The target was 3-hydroxymyristoyl/3-hydroxydecanoyl-(acyl carrier protein) dehydratase from Bacteroidota, a member of an enzyme family of bacterial fatty acid synthesis. Its binding site combined an exposed strand edge, a helix and neighboring loops, and the binder was an 82-residue miniprotein.

Target sequence: MTPPITHLPSVMSLIPQRPPMVMVDALLSYTATTGAAGLTIAADNLFVQNGQLQEAGVVEHIAQSIALYKGYYYYLQHQPAPMGYIGSIKRMSIYALPEVGATLITELSIIQEFMGVTLVKVRTTLGEELIAEGEMKTVIAESIDK

Starting binder sequence: MAKKKKVKLDIDKEIVPPTVEAVEKSIEEVIKGEIPKSSSGIGFFGGGLALVNFIKDPKKRKEILDAYREEAKYNEEKYVKR

Folding the sequences together gives this model.
């Protein structure tokens, strides 16, 4: 399978989360240093209150977008994805809460990768509207055992 | 729509494996109204846990915290304890 991947069971096969915690529904693009993930916000989404995706849901979507990118990396290597950690969240800003029915796109860029630690820059948009941006540092569990 | 919400989050955390124990400790911090002091990896311990206190409905907060607990149990059995 190759991006765009929009078949939800295929997307779910690339991340460790299970319903109701699934906060990505598409891998839209993938390169060695960039990717894009999507989420259409359902009315019954775990993180929706009063018709809006709450702040926790925006950050969870961002985290799972990175997980989806990493899951696809290991899929291409014909390897099971190892456990990964979020080591830090840097300068994360949330500017708006998107409404039910909106489709979020999160673009990510690998800024640095060294010894199982990945620094990722993210931007989440709704059309042209900037919803959130920031950086996350992630760590894979196997690198910790090195 | 609506550019009226501004939240800044800057979390520099102790890196811990996302065991059930670690997730429960973070949930205790959230129940106390705190930002968790440790984090988990992508996939086990959600990045959103730090912001659950922005959700004003306590029933919704509990629902979300329970979902994080269930994910931790599943992932501990699958990835940590095997």
């Amino acid at each position: 399978m190759t991006p765009p991947i929009t078949h939800l069971p295929s997307v779910m096969s690339l991340i460790p989360q299970r319903p109701p915690m699934v906060m990505v529904d598409a891998l839209l693009s993938y390169t060695a240093t960039t990717g894009a993930a999507g989420l259409t916000i359902a009315a019954d989404n775990l993180f929706v209150q009063n018709g809006q995706l709450q702040e926790a849901g925006v950050v969870e979507h961002i985290a799972q977008s990175i997980a989806l990118y990493k899951g696809y990396y290991y899929y291409l290597q014909h390897q099971p994805a190892p456990m990964g950690y979020i080591g830090s969240i840097k300068r994360m800003s949330i500017y708006a809460l998107p409404e039910v029915g909106a489709t979020l796109i999160t673009e990510l860029s690998i800024i640095q990768e060294f010894m199982g630690v990945t620094l990722v820059k993210v931007r989440t948009t709704l059309g042209e509207e900037l919803i959130a941006e920031g950086e996350m540092k992630t760590v894979i569990a196997e690198s910790i055992d090195k | 729509m609506a550019k009226k919400k501004k939240v800044k989050l800057d979390i520099d955390k102790e890196i811990v494996p996302p065991t059930v124990e670690a997730v429960e400790k973070s949930i205790e911090e959230v129940i106390k109204g705190e930002i968790p002091k440790s984090s988990s990896g992508i996939g086990f311990f959600g990045g959103g846990l730090a912001l659950v206190n922005f959700i004003k409905d306590p029933k919704k907060r509990k629902e979300i915290l329970d979902a994080y607990r269930e994910e931790a149990k599943y992932n501990e059995e699958k990835y940590v304890k095997r």

The binder's first strand initially paired with target residues I89 to I94. Its second helix lay against target E55 to E60, and its third crossed the loops bearing target P16 to M21, L46 and F47. All structures and binding effects described here were computed, and none was measured in a laboratory. Each variant was compared with the parent, the best design up to that point, and mutation positions refer to the binder.

The first variant, L to R at position 51 in the second helix, ranked worse than the starting design. The leucine had packed against target E55, A56 and V59. Arginine formed a salt bridge with target E55 but lost V59, and binder G47 lost its backbone hydrogen bond to target E60. An exposed charge pair was probably poor compensation for a close nonpolar fit.

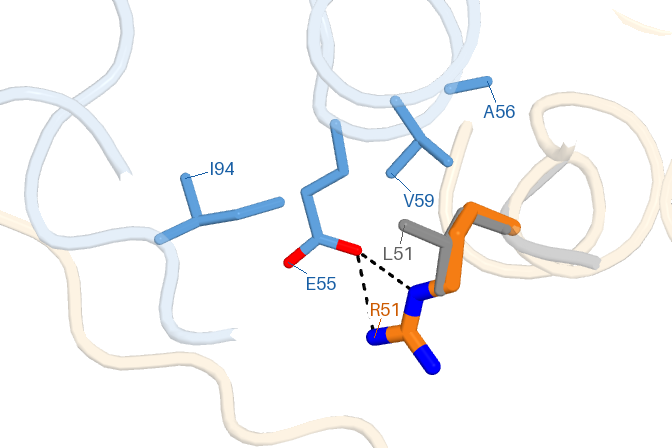
L to R at position 51 beside target E55, A56, V59 and I94, with the old side chain in gray, the new one in orange and target residues in blue. Each close-up shows one of several predicted models, with close polar atoms joined by dashes; the text goes by what most predictions agree on, which may be fewer bonds.

N to L at position 75, in the third helix, left the ranking essentially unchanged. Asparagine had only grazed target P16 and M83, whereas leucine packed on the proline ring. Binder V80 meanwhile lost target M83, possibly offsetting the gain, and the parent was retained.

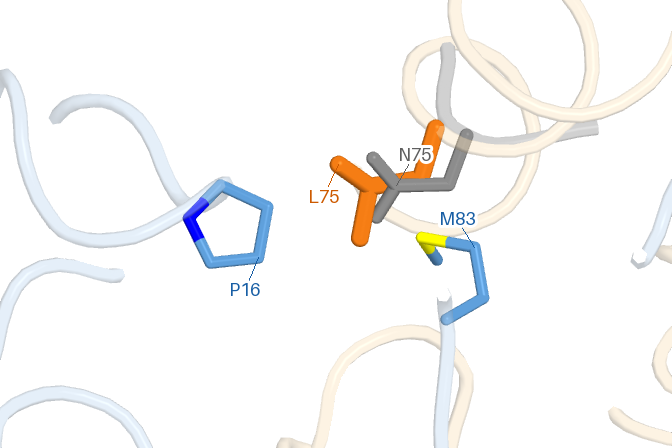
N to L at position 75, with target P16 and M83.

Combining E to Q at position 71 with N to L at position 75 gave a variant that outperformed the parent in silico. The glutamate had formed a salt bridge with target R18 and touched M21. Glutamine hydrogen-bonded to the backbone of target R18 and packed on Q17, R18 and M21. Because the leucine alone had been neutral, the gain pointed to glutamine, at least in this pairing; its amide can donate a hydrogen bond, which a carboxylate cannot. Both mutations were carried forward.

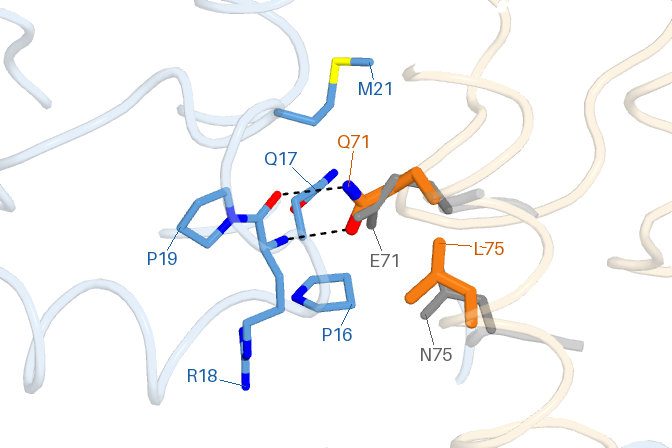
E to Q at position 71 and N to L at position 75, with target P16 to P19 and M21.

With I to V at position 42 and Y to K at position 68, the design was expected to be a weaker binder. The shorter loop residue at 42 no longer reached target M83. In the third helix, lysine replaced the tyrosine's hydrogen bond to target E60 with a salt bridge and kept M21, but lost F47. Either loss of packing could have contributed.

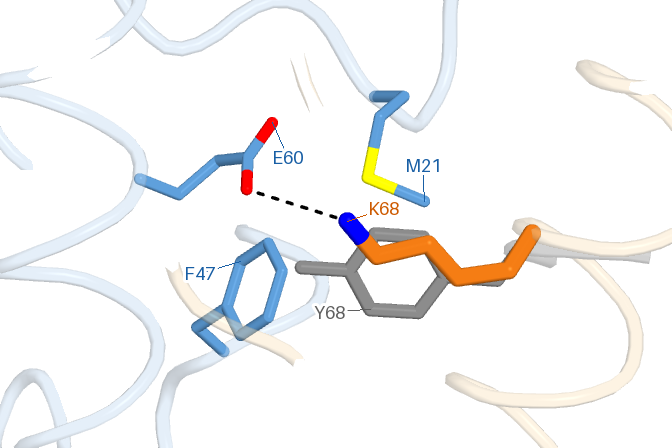
Y to K at position 68, with target M21, F47 and E60.

Near the N terminus, K to S at position 3 together with K to W at position 5 scored below the parent. Both lysines had lain at the fringe of the interface, near target Y95. Serine stayed peripheral and tryptophan added packing on target L97, so the contacts did not explain the decline.

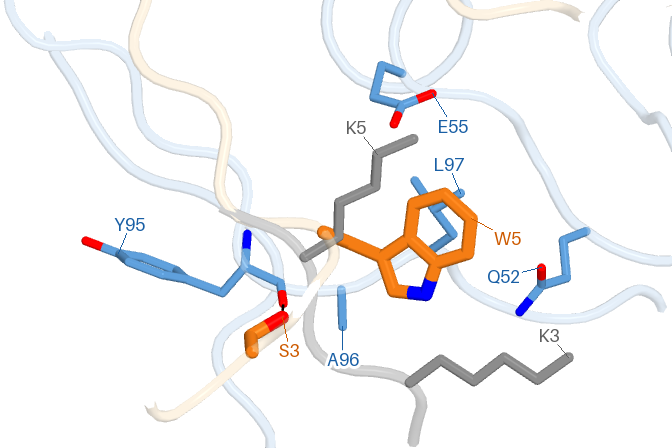
K to S at position 3 and K to W at position 5, with target E55, Y95, A96 and L97.

The pair S to A at position 40 and Q to S at position 71 underperformed in silico. Serine appeared too short to replace glutamine, losing the hydrogen bond to the backbone of target R18 and keeping only a faint contact with M21. Alanine gave up a marginal contact with target Y85, and neighboring binder S39 lost its hydrogen bond to the backbone of target I86. The two effects could not be separated.

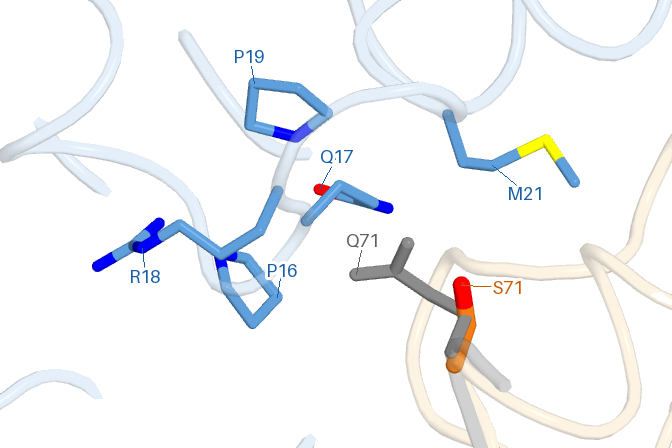
Q to S at position 71, with target P16 to P19 and M21.

F to V at position 45, combined with I to W at position 64, was expected to reduce affinity sharply. The loop phenylalanine had packed against target A63, G84, Y85 and I86, while valine touched Q17 instead. In the third helix, tryptophan kept the isoleucine's contacts with target L46 and F47 and extended to Q54 and A56, but binder I55 lost its packing on target Q54. Removal of the aromatic ring, crowding by tryptophan or both may have been responsible.

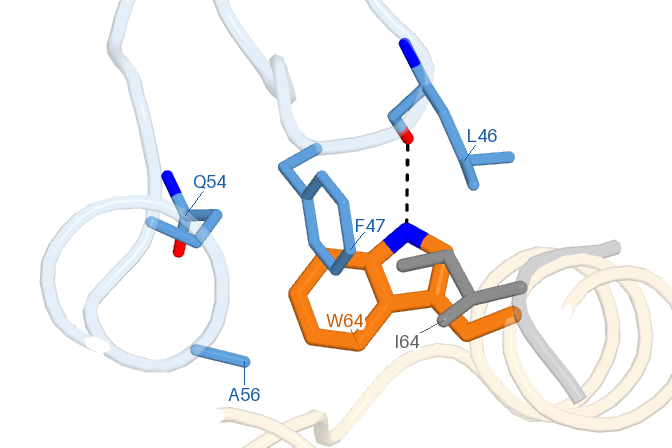
I to W at position 64, with target L46, F47, Q54 and A56.

A variant carrying G to L at position 48 and Y to V at position 68 scored about level with the parent and was not adopted. Valine lost the tyrosine's contacts with target F47 and E60, while leucine, in the second helix, packed on target F47, A56 and E60. One helix may thus have supplied the bulk that the other gave up.

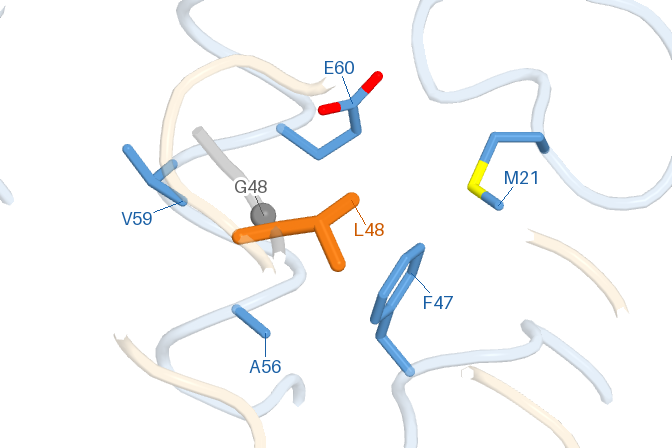
G to L at position 48, with target M21, F47, A56, V59 and E60.

D to S at position 12 with I to A at position 64 ranked far worse. The strand aspartate's salt bridge to target K90 disappeared, and alanine lost target F47 and scarcely reached L46. The strand pairing also slipped, with binder K5 and V7 taking over the backbone hydrogen bonds to target I94 and M92 from binder V7 and L9. Both substitutions at position 64 had thus accompanied large declines, suggesting a need for a medium-sized side chain, although neither was tested alone.

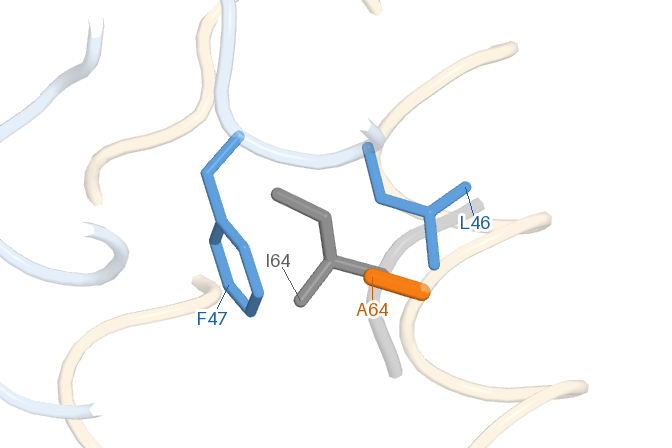
I to A at position 64, with target L46 and F47.

Introducing K to I at position 5 and L to A at position 75 produced a predicted weaker binder. Isoleucine, unlike the lysine, packed on target E55 and I94 through L97, and its backbone hydrogen-bonded to target Y95. Alanine gave up target P16, and binder K6 lost target Y95. These losses may have mattered more than the added contacts, but the cause remained uncertain.

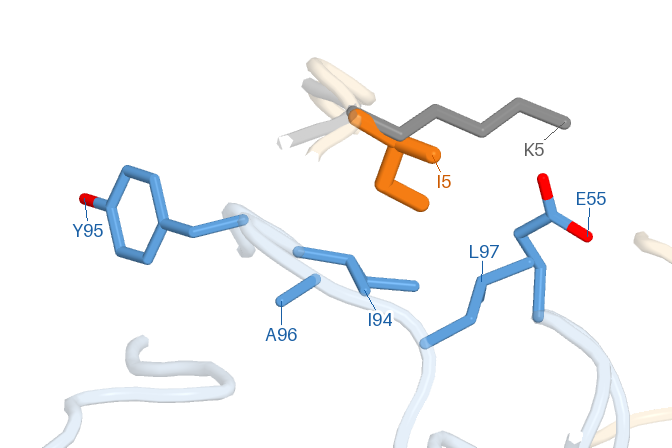
K to I at position 5, with target E55 and I94 to L97.

I to V at position 11 made no appreciable difference in silico, and the parent stood. Valine preserved the backbone hydrogen bond with target I89 and packed against that residue. Both side chains are beta-branched and suit a strand, which probably explained the tolerance.

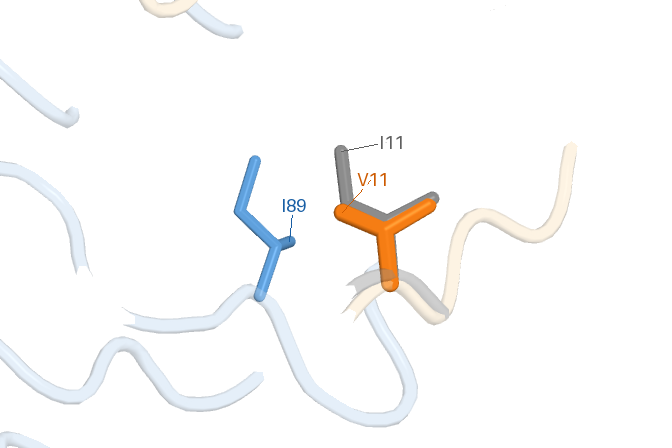
I to V at position 11, with target I89.

D to E at position 12 was expected to enhance affinity and was carried forward. The salt bridge to target K90 gave way to glancing contacts with target G87, S88, K90 and K137, which did not themselves explain the gain. Elsewhere, binder F44 gained packing on target I66, and binder K60 on target Q49. The longer side chain may have let the binder settle differently while keeping a negative charge near the target lysines.

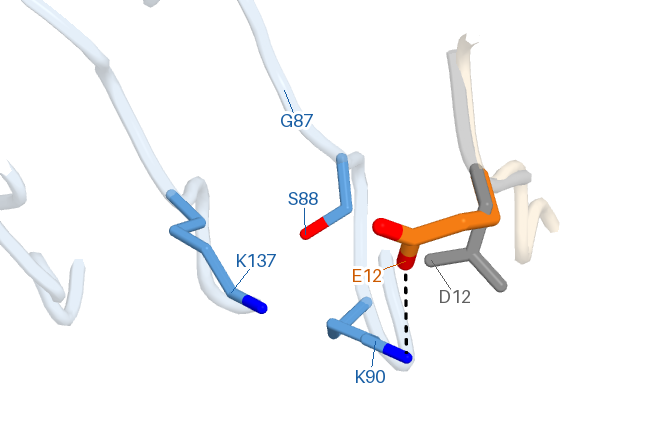
D to E at position 12, with target G87, S88, K90 and K137.

The next variant, E to G at position 63 plus V to L at position 80, scored below the new parent. Glycine removed most of the glutamate's packing on target L46, and leucine did not maintain the valine's contact with target M83. Glycine also tends to destabilize helices, which may have added to these losses.

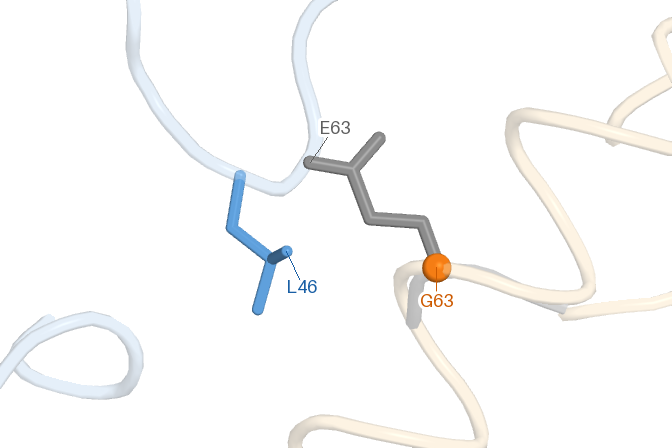
E to G at position 63, with target L46.

On its own, L to F at position 65 ranked worse. Neither side chain at this third-helix position made steady contact with the target, yet binder Q71 lost its packing on target R18. The effect was presumably indirect, perhaps a shift of the helix to accommodate the larger ring.

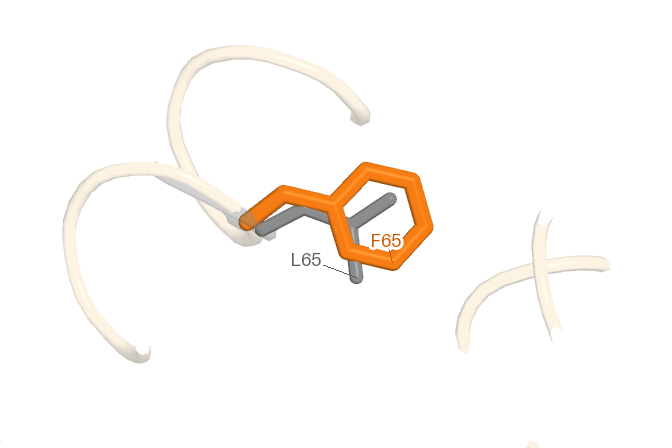
L to F at position 65, with no target residue near enough to be drawn.

E to S at position 63 and A to V at position 67 together underperformed in silico. Valine extended the alanine's contact with target L46 to P20 and M21, but serine, like glycine before it, made little contact with L46. Both results were consistent with a preference for a longer, helix-favoring residue at position 63, though each involved a second mutation.

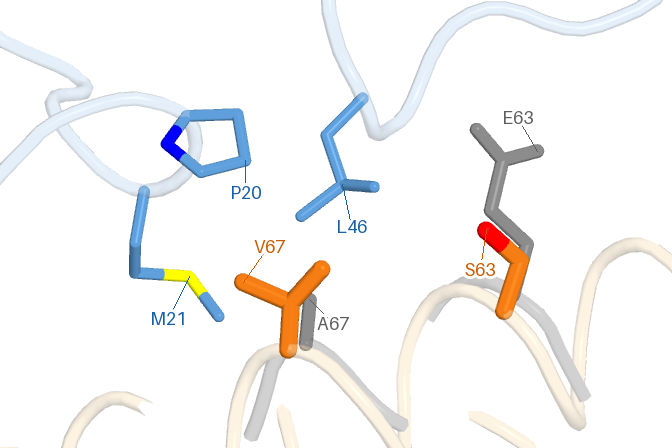
E to S at position 63 and A to V at position 67, with target P20, M21 and L46.

In the first strand, K to L at position 6 with K to Y at position 13 outperformed the parent in silico. Both positions kept their backbone hydrogen bonds, to target I94 and G87 respectively. Leucine added target A96 to the lysine's contacts with Y95 and L97, and tyrosine gained packing on target I86, G87 and I89. Covering nonpolar surface at both ends of the paired strand was a plausible reason, although the individual contributions were unresolved. Both mutations were kept.

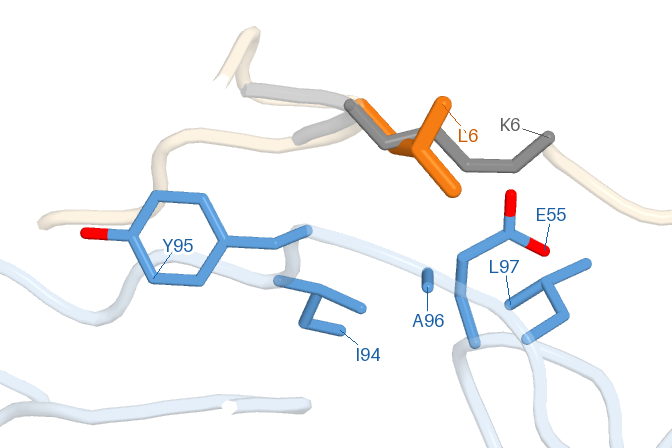
K to L at position 6, with target E55 and I94 to L97.

L to F at position 6, paired with I to L at position 55, was expected to reduce affinity. Phenylalanine retained target Y95 but lost A96, L97 and the backbone hydrogen bond to I94, suggesting that the ring fitted this end of the strand poorly. The loop residue at 55 packed on target Q54 both before and after.

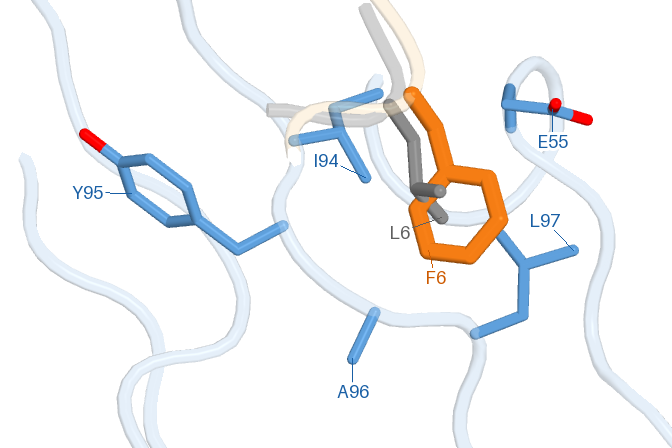
L to F at position 6, with target E55 and I94 to L97.

For D to S at position 10 with A to T at position 67, the ranking was about the same, and neither was retained. Serine kept the hydrogen bond to the backbone of target R91 but lost packing on K90. Threonine reached target P20 and M21 as well as L46, as valine had, while binder Q71 lost target Q17. The gains and losses may have cancelled.

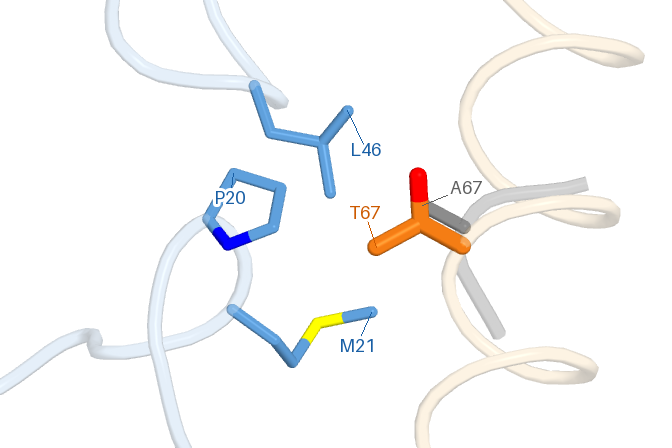
A to T at position 67, with target P20, M21 and L46.

V to W at position 7 and E to T at position 12 gave a variant that scored below the parent. Tryptophan preserved the packing and backbone hydrogen bond with target I94 but lost E55. Threonine hydrogen-bonded to target K90 but removed the negative charge beside it. Either the added bulk or the lost charge could have accounted for the result.

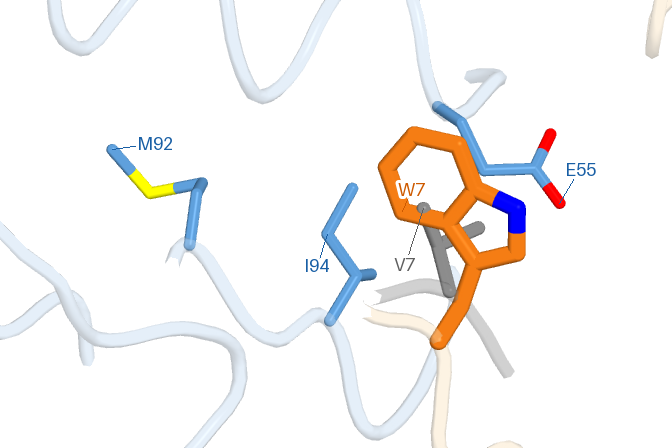
V to W at position 7, with target E55, M92 and I94.

The best design overall carried K to L at position 6, D to E at position 12, K to Y at position 13, E to Q at position 71 and N to L at position 75. It ranked far better than the starting design, and its interface was predicted with confidence.

Final binder sequence: MAKKKLVKLDIEYEIVPPTVEAVEKSIEEVIKGEIPKSSSGIGFFGGGLALVNFIKDPKKRKEILDAYREQAKYLEEKYVKR

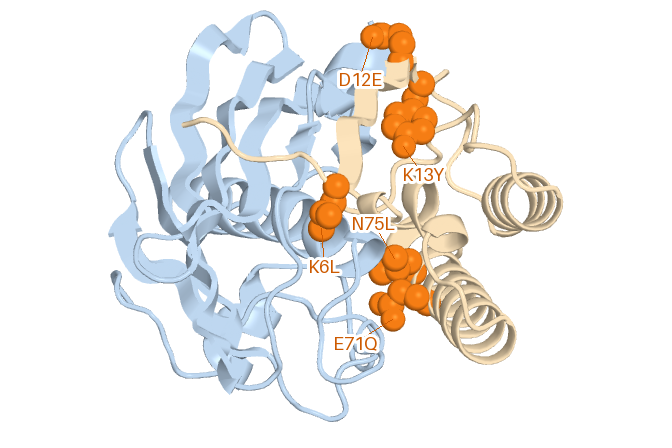
The final complex, with the target in pale blue, the binder in pale orange and side chains that differ from the start as orange spheres.

For this target, the predictions favored a binder strand paired along target G87 to I94, with leucine at position 6 and tyrosine at 13 covering its ends, compact nonpolar residues at 7, 9 and 11, and glutamate at 12 near the target lysines. An aromatic loop residue, binder F44 in the final model, lay between the target helix and target G84 to I86. On the helices, the preferred residues were leucine at 51 against target A56 and V59, isoleucine at 64 against target L46 and F47, and glutamine at 71 reaching the backbone of target R18. Target F47 and E60 were covered comparably by tyrosine at 68 or by leucine at 48 paired with valine at 68.

The predictions disfavored trading nonpolar packing for a salt bridge at position 51 and enlarging the non-contacting residue at 65. With less certainty, because these mutations came in pairs, they also argued against shortening 45, 63 or 71, resizing 64, removing the charge at 12 and placing large rings at 5, 6 or 7.